Reading substitutions at an antibody interface with a bacterial lyase

The antibody Fv in this study covered a patch of a bacterial lactoylglutathione lyase-like lyase where helix lies beside strands and loops. The helical part presented glutamates among small nonpolar side chains, while the strands and loops offered aromatic and aliphatic residues, a proline and several lysines.

Target sequence: MLDHAILTVSNIEVSVAFYEAALKPLSIKFLAPYKGSDGHPDLWGFGTGKNIFFWLKHGKPHPEAIHLGFVAESNDVVDAFYKASIAAGAKENISPRARIEYYPGYYAADVFDPDGYSFEAVHKN

Starting design: VH: EVQLVQSGAEVKKPGASVKVSCKASGYTLIDNGMHWVRQAPGQGLEWIGGINLERKFIFYRRKFQGRVTMTADTSTSTVYMELSSLRSEDTAVYYCARETDDAYWVLEYWGQGTLVTVSS VL: DVQVTQSPSSLSASVGDRVTITCRSSQSIKGSTAFDYLSWYLHKPGKAPQLLIYEASTRASGVPDRFSGSGSGTDFTLTISSLQPEDFATYYCQQFYLDTLTFGQGTKVEIK

In silico complex, binder last:
């Protein structure tokens, strides 16, 4: 099981505001910063309750190196994720739809974040 | 069940340092953040900074950066706040406060306060 | 730094009155309806502050249901539905933003 992921973004304040809005339909929120020391970077943590599993770090983005998918509990949550992401300034990629090219129950939407990272919400029926 | 007991009142001269202690019972220091908040006479509450031993975070409000140091002794369940280069405007009641179990940066349990008086 | 402004600075009320206190943050989260990082505290002279509400509307354990919080974004409200004798105190809102806690200046609720 993946414990956490760290995404390098060019502007922390912009990306924290973006992901807080975009991930709200998934019940994922900004929880806490992590103050780095001894050469370790500062991090900005998202998750649920006190469980932090998605971190932002300041640096040079590499948007073509990674794609992240977040679990959505229903097709309606995928739709809400897309609407919230676009309202927060995401660039459109793939509108919410069935992705039968993967398999019949795959329902997802994709957007680009402020640095061009693609990410999606997916519900598997 | 969580109790925070602070050290007693202090009188200091300008330019000195003060170190206030906050001893916790019914709580381990490793699970929750501990913060320091002060209230100067006739003023509101002002956050100074916080420490979280589990995540090894120490954060200071920018205006106190360079004058404040927060440390902890897990063997005695005690957190310390040291404020240096004291000025008369540092006269205040200083509180320690522990975060809730449910959320970061929400202050549920508070110490009784420590009066620090800075006078020439 | 984020500034947090309370209104009014003070008010006089009688037992049984409905009291409303507002809190406004200088930080606008444009395009966001995200989680609200606002808490309310009660503070009496000679005593430690007491948490009332966190995350804009969640009542802390043991807090009577006459206390309620509402709002989102930059505008938040604490309501006391029927003021009791023990409720005469100063009330503070507190915002968490990124790595900083910021308190409002306080609202003193006095007996008429």
């Amino acid at each position: 099981m993946l414990d956490h992921a760290i995404l390098t973004v060019s502007n922390i304040e912009v990306s924290v505001a973006f992901y807080e809005a975009a991930l709200k339909p998934l019940s994922i929120k900004f929880l806490a910063p992590y103050k780095g020391s001894d050469g370790h970077p500062d991090l900005w943590g998202f998750g649920t309750g006190k469980n932090i599993f998605f971190w932002l770090k300041h640096g040079k983005p590499h948007p073509e190196a990674i794609h992240l998918g977040f679990v959505a509990e229903s097709n309606d949550v995928v739709d809400a994720f897309y609407k919230a992401s676009i309202a927060a300034g995401a660039k459109e990629n793939i509108s919410p739809r069935a992705r039968i090219e993967y398999y019949p129950g795959y329902y997802a939407a994709d957007v680009f974040d402020p640095d061009g990272y693609s990410f999606e919400a997916v519900h598997k029926n | 069940e969580v109790q925070l007991v602070q050290s007693g009142a202090e009188v200091k001269k300008p330019g000195a340092s003060v170190k206030v202690s906050c001893k916790a019972s019914g709580y381990t220091l490793i699970d929750n953040g501990m913060h320091w908040v002060r209230q100067a006479p006739g003023q509101g509450l002002e956050w100074i900074g916080g420490i979280n031993l589990e995540r090894k975070f120490i954060f200071y409000r920018r205006k106190f950066q360079g004058r404040v140091t927060m440390t902890a002794d897990t063997s005695t369940s005690t957190v310390y706040m040291e404020l240096s280069s004291l000025r008369s405007e540092d006269t205040a009641v200083y509180y320690c406060a522990r975060e809730t179990d449910d959320a970061y940066w929400v202050l549920e349990y508070w110490g009784q306060g420590t009066l620090v008086t800075v006078s020439s | 730094d984020v500034q947090v402004t309370q209104s009014p600075s003070s008010l006089s009320a009688s037992v049984g009155d409905r009291v409303t206190i507002t809190c406004r943050s200088s930080q606008s989260i444009k395009g966001s309806t995200a989680f609200d990082y606002l808490s309310w505290y009660l503070h009496k002279p000679g005593k430690a502050p007491q948490l009332l509400i966190y995350e804009a509307s969640t009542r802390a354990s043991g807090v009577p249901d006459r206390f309620s919080g509402s709002g989102s974004g930059t505008d938040f409200t604490l309501t006391i539905s029927s003021l009791q004798p023990e409720d005469f105190a100063t009330y503070y809102c507190q915002q968490f933003y990124l790595d900083t806690l910021t308190f409002g200046q306080g609202t003193k609720v006095e007996i008429k």

All structures and outcomes here were predicted by computation, and none was measured in the laboratory. Binder residues carry H: or L: for the heavy or light chain and are numbered sequentially along each chain; residues without a prefix belong to the target. Each variant was made from the best design so far, the incumbent, and compared with it.

H:R55S, in CDR-H2, was predicted to diminish binding sharply. The arginine had rested against Ile52, and the serine variant could not be placed reliably on the target. The long aliphatic stem of arginine can serve as a nonpolar surface, which serine was probably too short to supply.

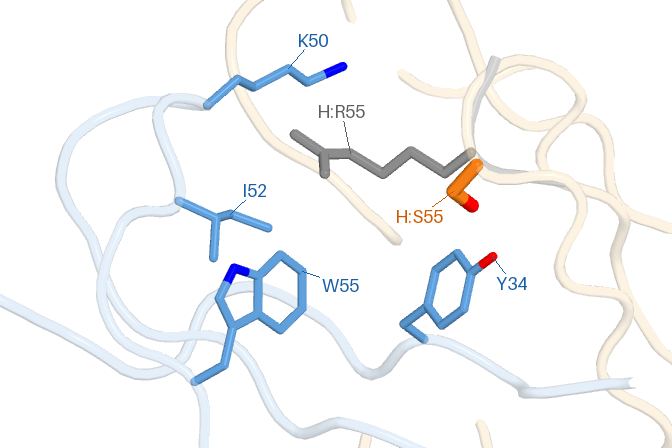
H:R55S laid onto the incumbent's pose, with the old side chain in gray, the new one in orange and target residues Tyr34, Lys50, Ile52 and Trp55 in blue. The close-ups each come from a single predicted structure, whose polar contacts are dashed; the text follows the consensus of the predictions, so the two can differ.

L:Y97T, in CDR-L3, underperformed in silico. The tyrosine had formed a hydrogen bond with Glu13. Threonine also carries a hydroxyl but holds it much nearer the backbone, so lost reach or bulk was a plausible cause, although the variant's pose was uncertain.

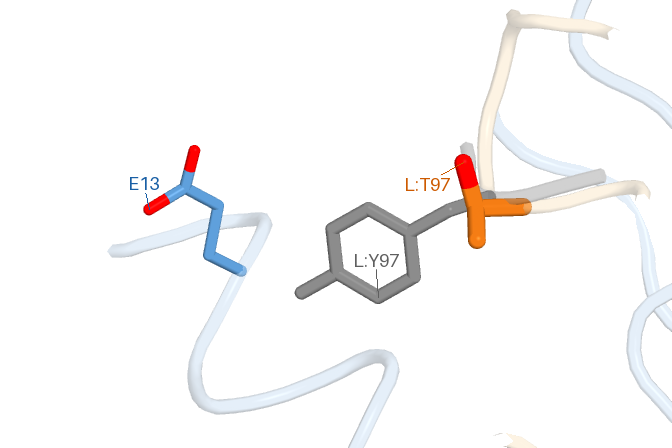
L:Y97T with target residue Glu13.

The CDR-L1 substitution L:A34K came out far behind in the prediction. The alanine had sat against Glu20, where a lysine might seem to offer a salt bridge, yet no dependable pose emerged. The site may have lacked room for a long side chain, whatever its charge.

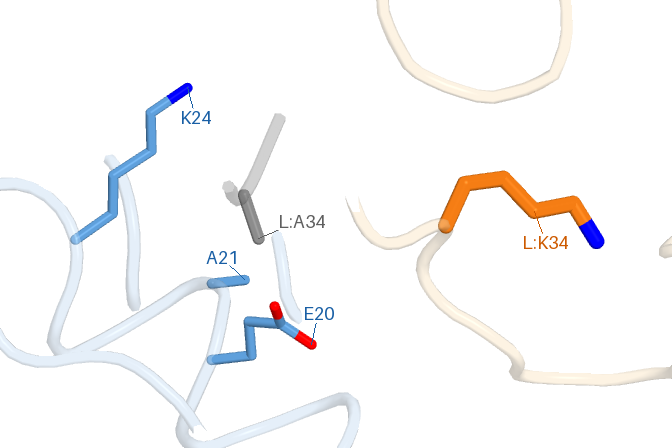
L:A34K superimposed on the incumbent's pose, with target residues Glu20, Ala21 and Lys24.

L:Y97A was computed to be strongly unfavorable. Alanine removed both the ring and the hydroxyl that had bonded to Glu13, leaving the complex poorly defined. Together with the milder setback from threonine, this suggested that the cost grew as the side chain was pared back.

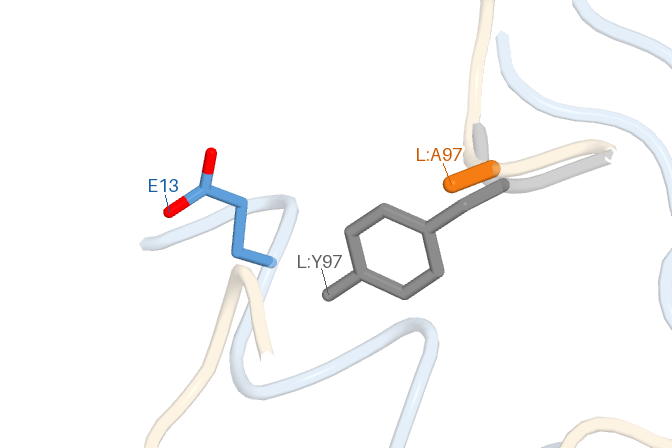
L:Y97A with target residue Glu13.

With H:Y104E in CDR-H3, the Fv was expected to be a weaker binder. The tyrosine had lain against Leu31, Ala32, Lys50 and Ile52 and hydrogen-bonded to the Lys50 backbone. The variant had no reliable pose, but a carboxylate would probably suit this largely nonpolar surface poorly, even with a lysine nearby.

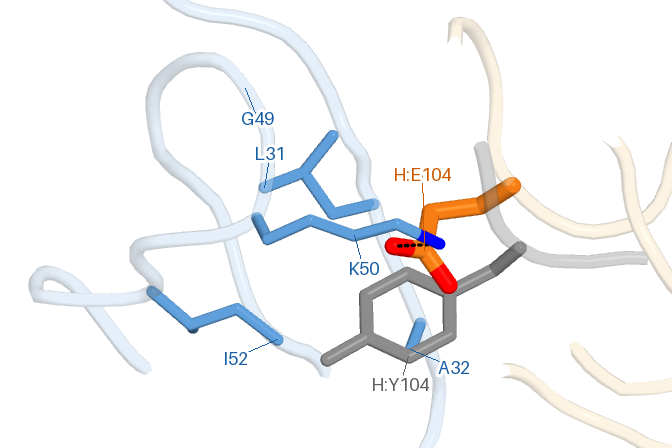
H:Y104E with target residues Leu31, Ala32, Lys50 and Ile52.

L:L98I, in CDR-L3, underperformed by a wide margin in silico. Leucine had fitted against Glu13 and Val16, whereas its isomer left the binding arrangement unresolved. Isoleucine branches closer to the backbone, so shape appeared to matter here beyond hydrophobicity alone.

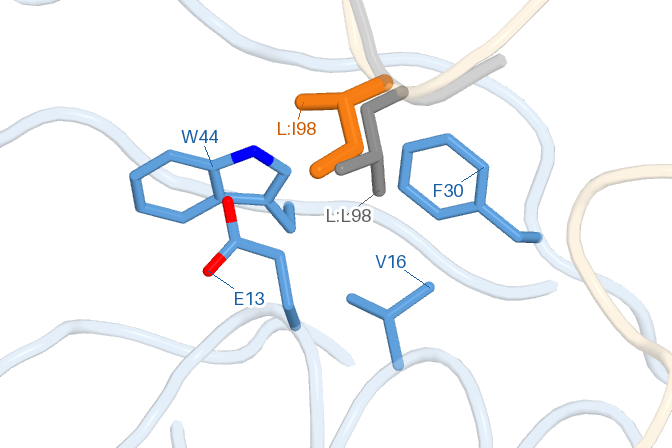
L:L98I with target residues Glu13, Val16, Phe30 and Trp44.

H:R55F came out behind in the prediction. The modelled complex was too uncertain to show whether the ring took over the arginine's contact with Ile52. Phenylalanine cost less than serine had, perhaps because it restored some bulk, though without the flexibility or charge of arginine.

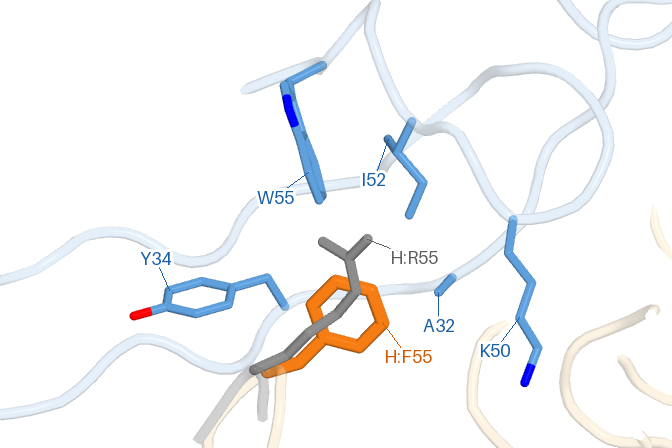
H:R55F with target residues Ala32, Tyr34, Lys50, Ile52 and Trp55.

In CDR-H2, H:F57L was computed to be unfavorable. The phenylalanine had leaned on Pro33 and Tyr34, and the leucine variant gave no trustworthy pose. Aromatic faces pair well with proline and tyrosine rings, and leucine may have given up that fit without adding anything in return.

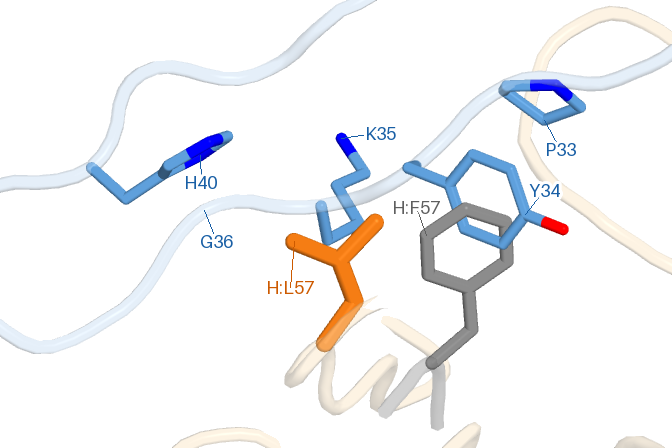
H:F57L with target residues Pro33, Tyr34, Lys35 and His40.

The nearby substitution H:F59V was predicted to diminish binding. This phenylalanine had spanned Pro33, Tyr34 and Lys35, a stretch that valine was probably too small to cover, though its placement remained in doubt. The starting design was still the incumbent.

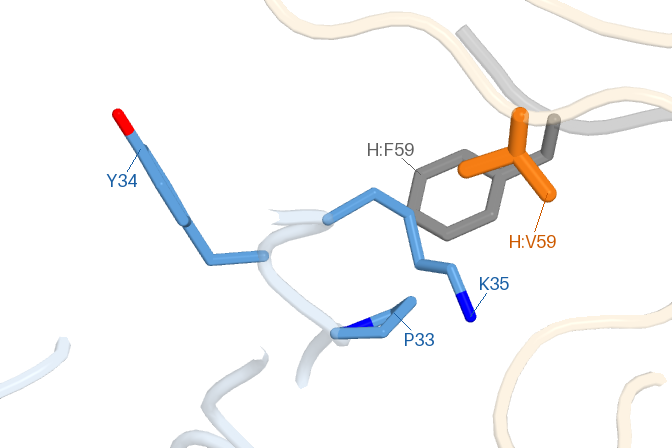
H:F59V with target residues Pro33, Tyr34 and Lys35.

L:Y37R, in CDR-L1, far outperformed the incumbent in silico. The tyrosine had contacted Glu20 and Phe30, with hydrogen bonds to Glu20 and the Phe30 backbone. Arginine kept the backbone bond, formed a salt bridge with Glu20 and lay alongside Lys29. Pairing with the glutamate apparently outweighed any repulsion from the lysine, and the substitution was carried forward.

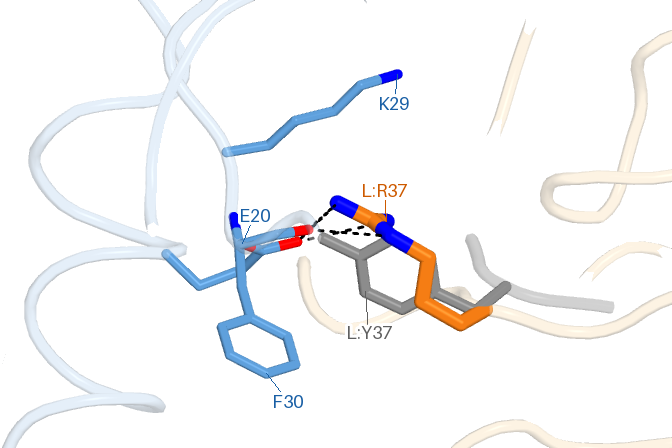
L:Y37R with target residues Glu20, Lys29 and Phe30.

L:F35N, in the same loop, came out about level in the prediction. The phenylalanine had only grazed Glu20, and asparagine made no persistent contact, so the position seemed to contribute little. The substitution was not kept.

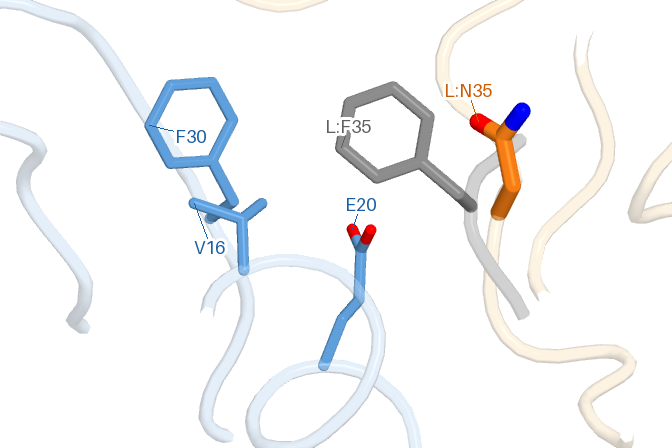
L:F35N with target residues Val16, Glu20 and Phe30.

H:F57S was predicted to boost binding and joined L:Y37R in the incumbent. In place of the ring's contact with Tyr34, serine sat against Lys35 and hydrogen-bonded to its backbone. Elsewhere, L:Ser32 came against Ala17, and the H:Thr100 backbone lost its hydrogen bond to Lys50. The new bond, which a leucine side chain cannot make, may explain why serine and leucine fared differently, although they were tried in different backgrounds.

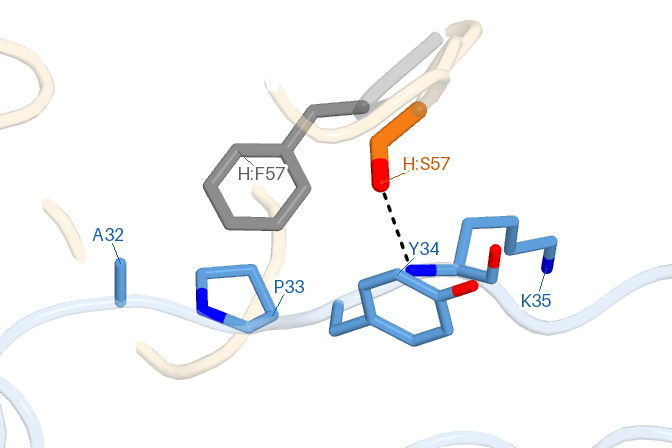
H:F57S with target residues Ala32, Pro33, Tyr34 and Lys35.

The CDR-L1 substitution L:K30L was computed to be favorable and was retained. Lysine had made no lasting contact, and leucine merely brushed Ala17. Meanwhile, L:Ser32 lost its contact with Ala17, L:Tyr97 lost its hydrogen bond to Glu13, and L:Asp36 no longer lay close to the like-charged Glu20. Relief of that repulsion may have helped, but the contacts did not clearly explain the gain.

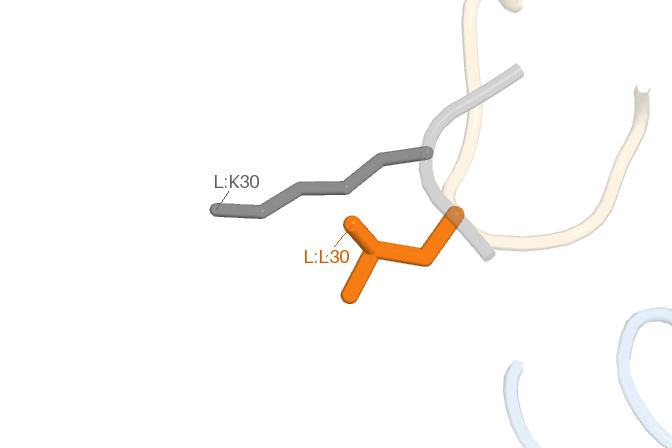
L:K30L, with no target residue near enough to be drawn.

L:L98F, in CDR-L3, was expected to give a weaker binder and was set aside. Leucine had been touching Glu13, Val16 and Trp44, while phenylalanine kept only Glu13 and Val16. L:Asp99 also parted from Trp44 and L:Asp36 again neared Glu20, although the H:Thr100 backbone regained its bond to Lys50. As with isoleucine, the likely problem was a hydrophobic side chain of ill-fitting shape.

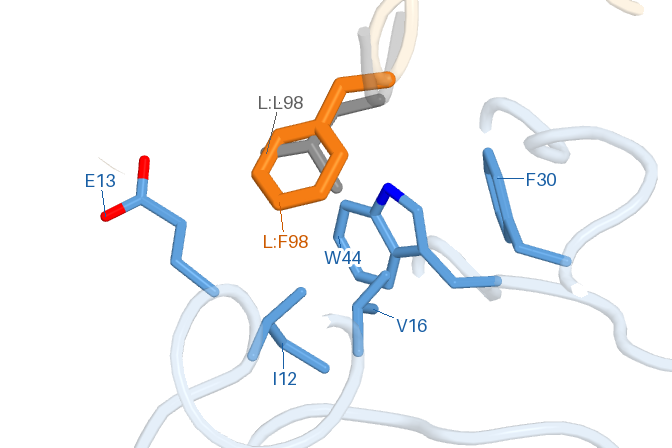
L:L98F with target residues Ile12, Glu13, Val16, Phe30 and Trp44.

The best design overall combined L:Y37R, H:F57S and L:K30L. It came out far ahead of the start in the prediction, and its interface was modelled with confidence.

Final design: VH: EVQLVQSGAEVKKPGASVKVSCKASGYTLIDNGMHWVRQAPGQGLEWIGGINLERKSIFYRRKFQGRVTMTADTSTSTVYMELSSLRSEDTAVYYCARETDDAYWVLEYWGQGTLVTVSS VL: DVQVTQSPSSLSASVGDRVTITCRSSQSILGSTAFDRLSWYLHKPGKAPQLLIYEASTRASGVPDRFSGSGSGTDFTLTISSLQPEDFATYYCQQFYLDTLTFGQGTKVEIK

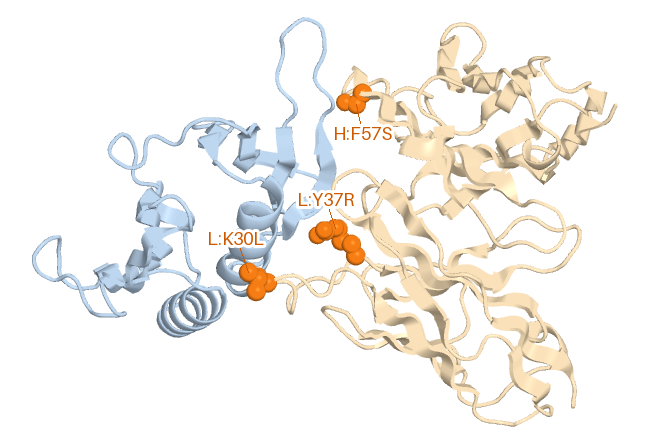
The whole final complex, with the target in pale blue, the binder in pale orange and the side chains that differ from the start as orange spheres.

Against this target, the predictions favored an aromatic core over the strands: H:Tyr104 on Leu31, Ala32, Lys50 and Ile52, with H:Phe59, H:Trp105 and L:Phe96 gathered around Pro33. Beside it they favored complementary charge, with L:Arg37 paired to Glu20, and L:Asp36 and L:Glu55 paired to Lys29. The roles of H:Trp105, L:Phe96 and those acidic binder residues rested on modelled contacts alone, since none was varied.

Elsewhere, the predictions preferred a small hydrogen-bonding serine at H:57, a long arginine at H:55 (which ended up against Tyr34), leucine at L:98 against Val16 and Trp44 and, for less clear reasons, leucine at L:30. Tyrosine was preferred at L:97, although its bond to Glu13 did not persist. They argued against shrinking H:Phe59 or L:Tyr97, putting an acid in place of H:Tyr104, introducing a long charged side chain at L:34, and treating hydrophobic residues as interchangeable at L:98.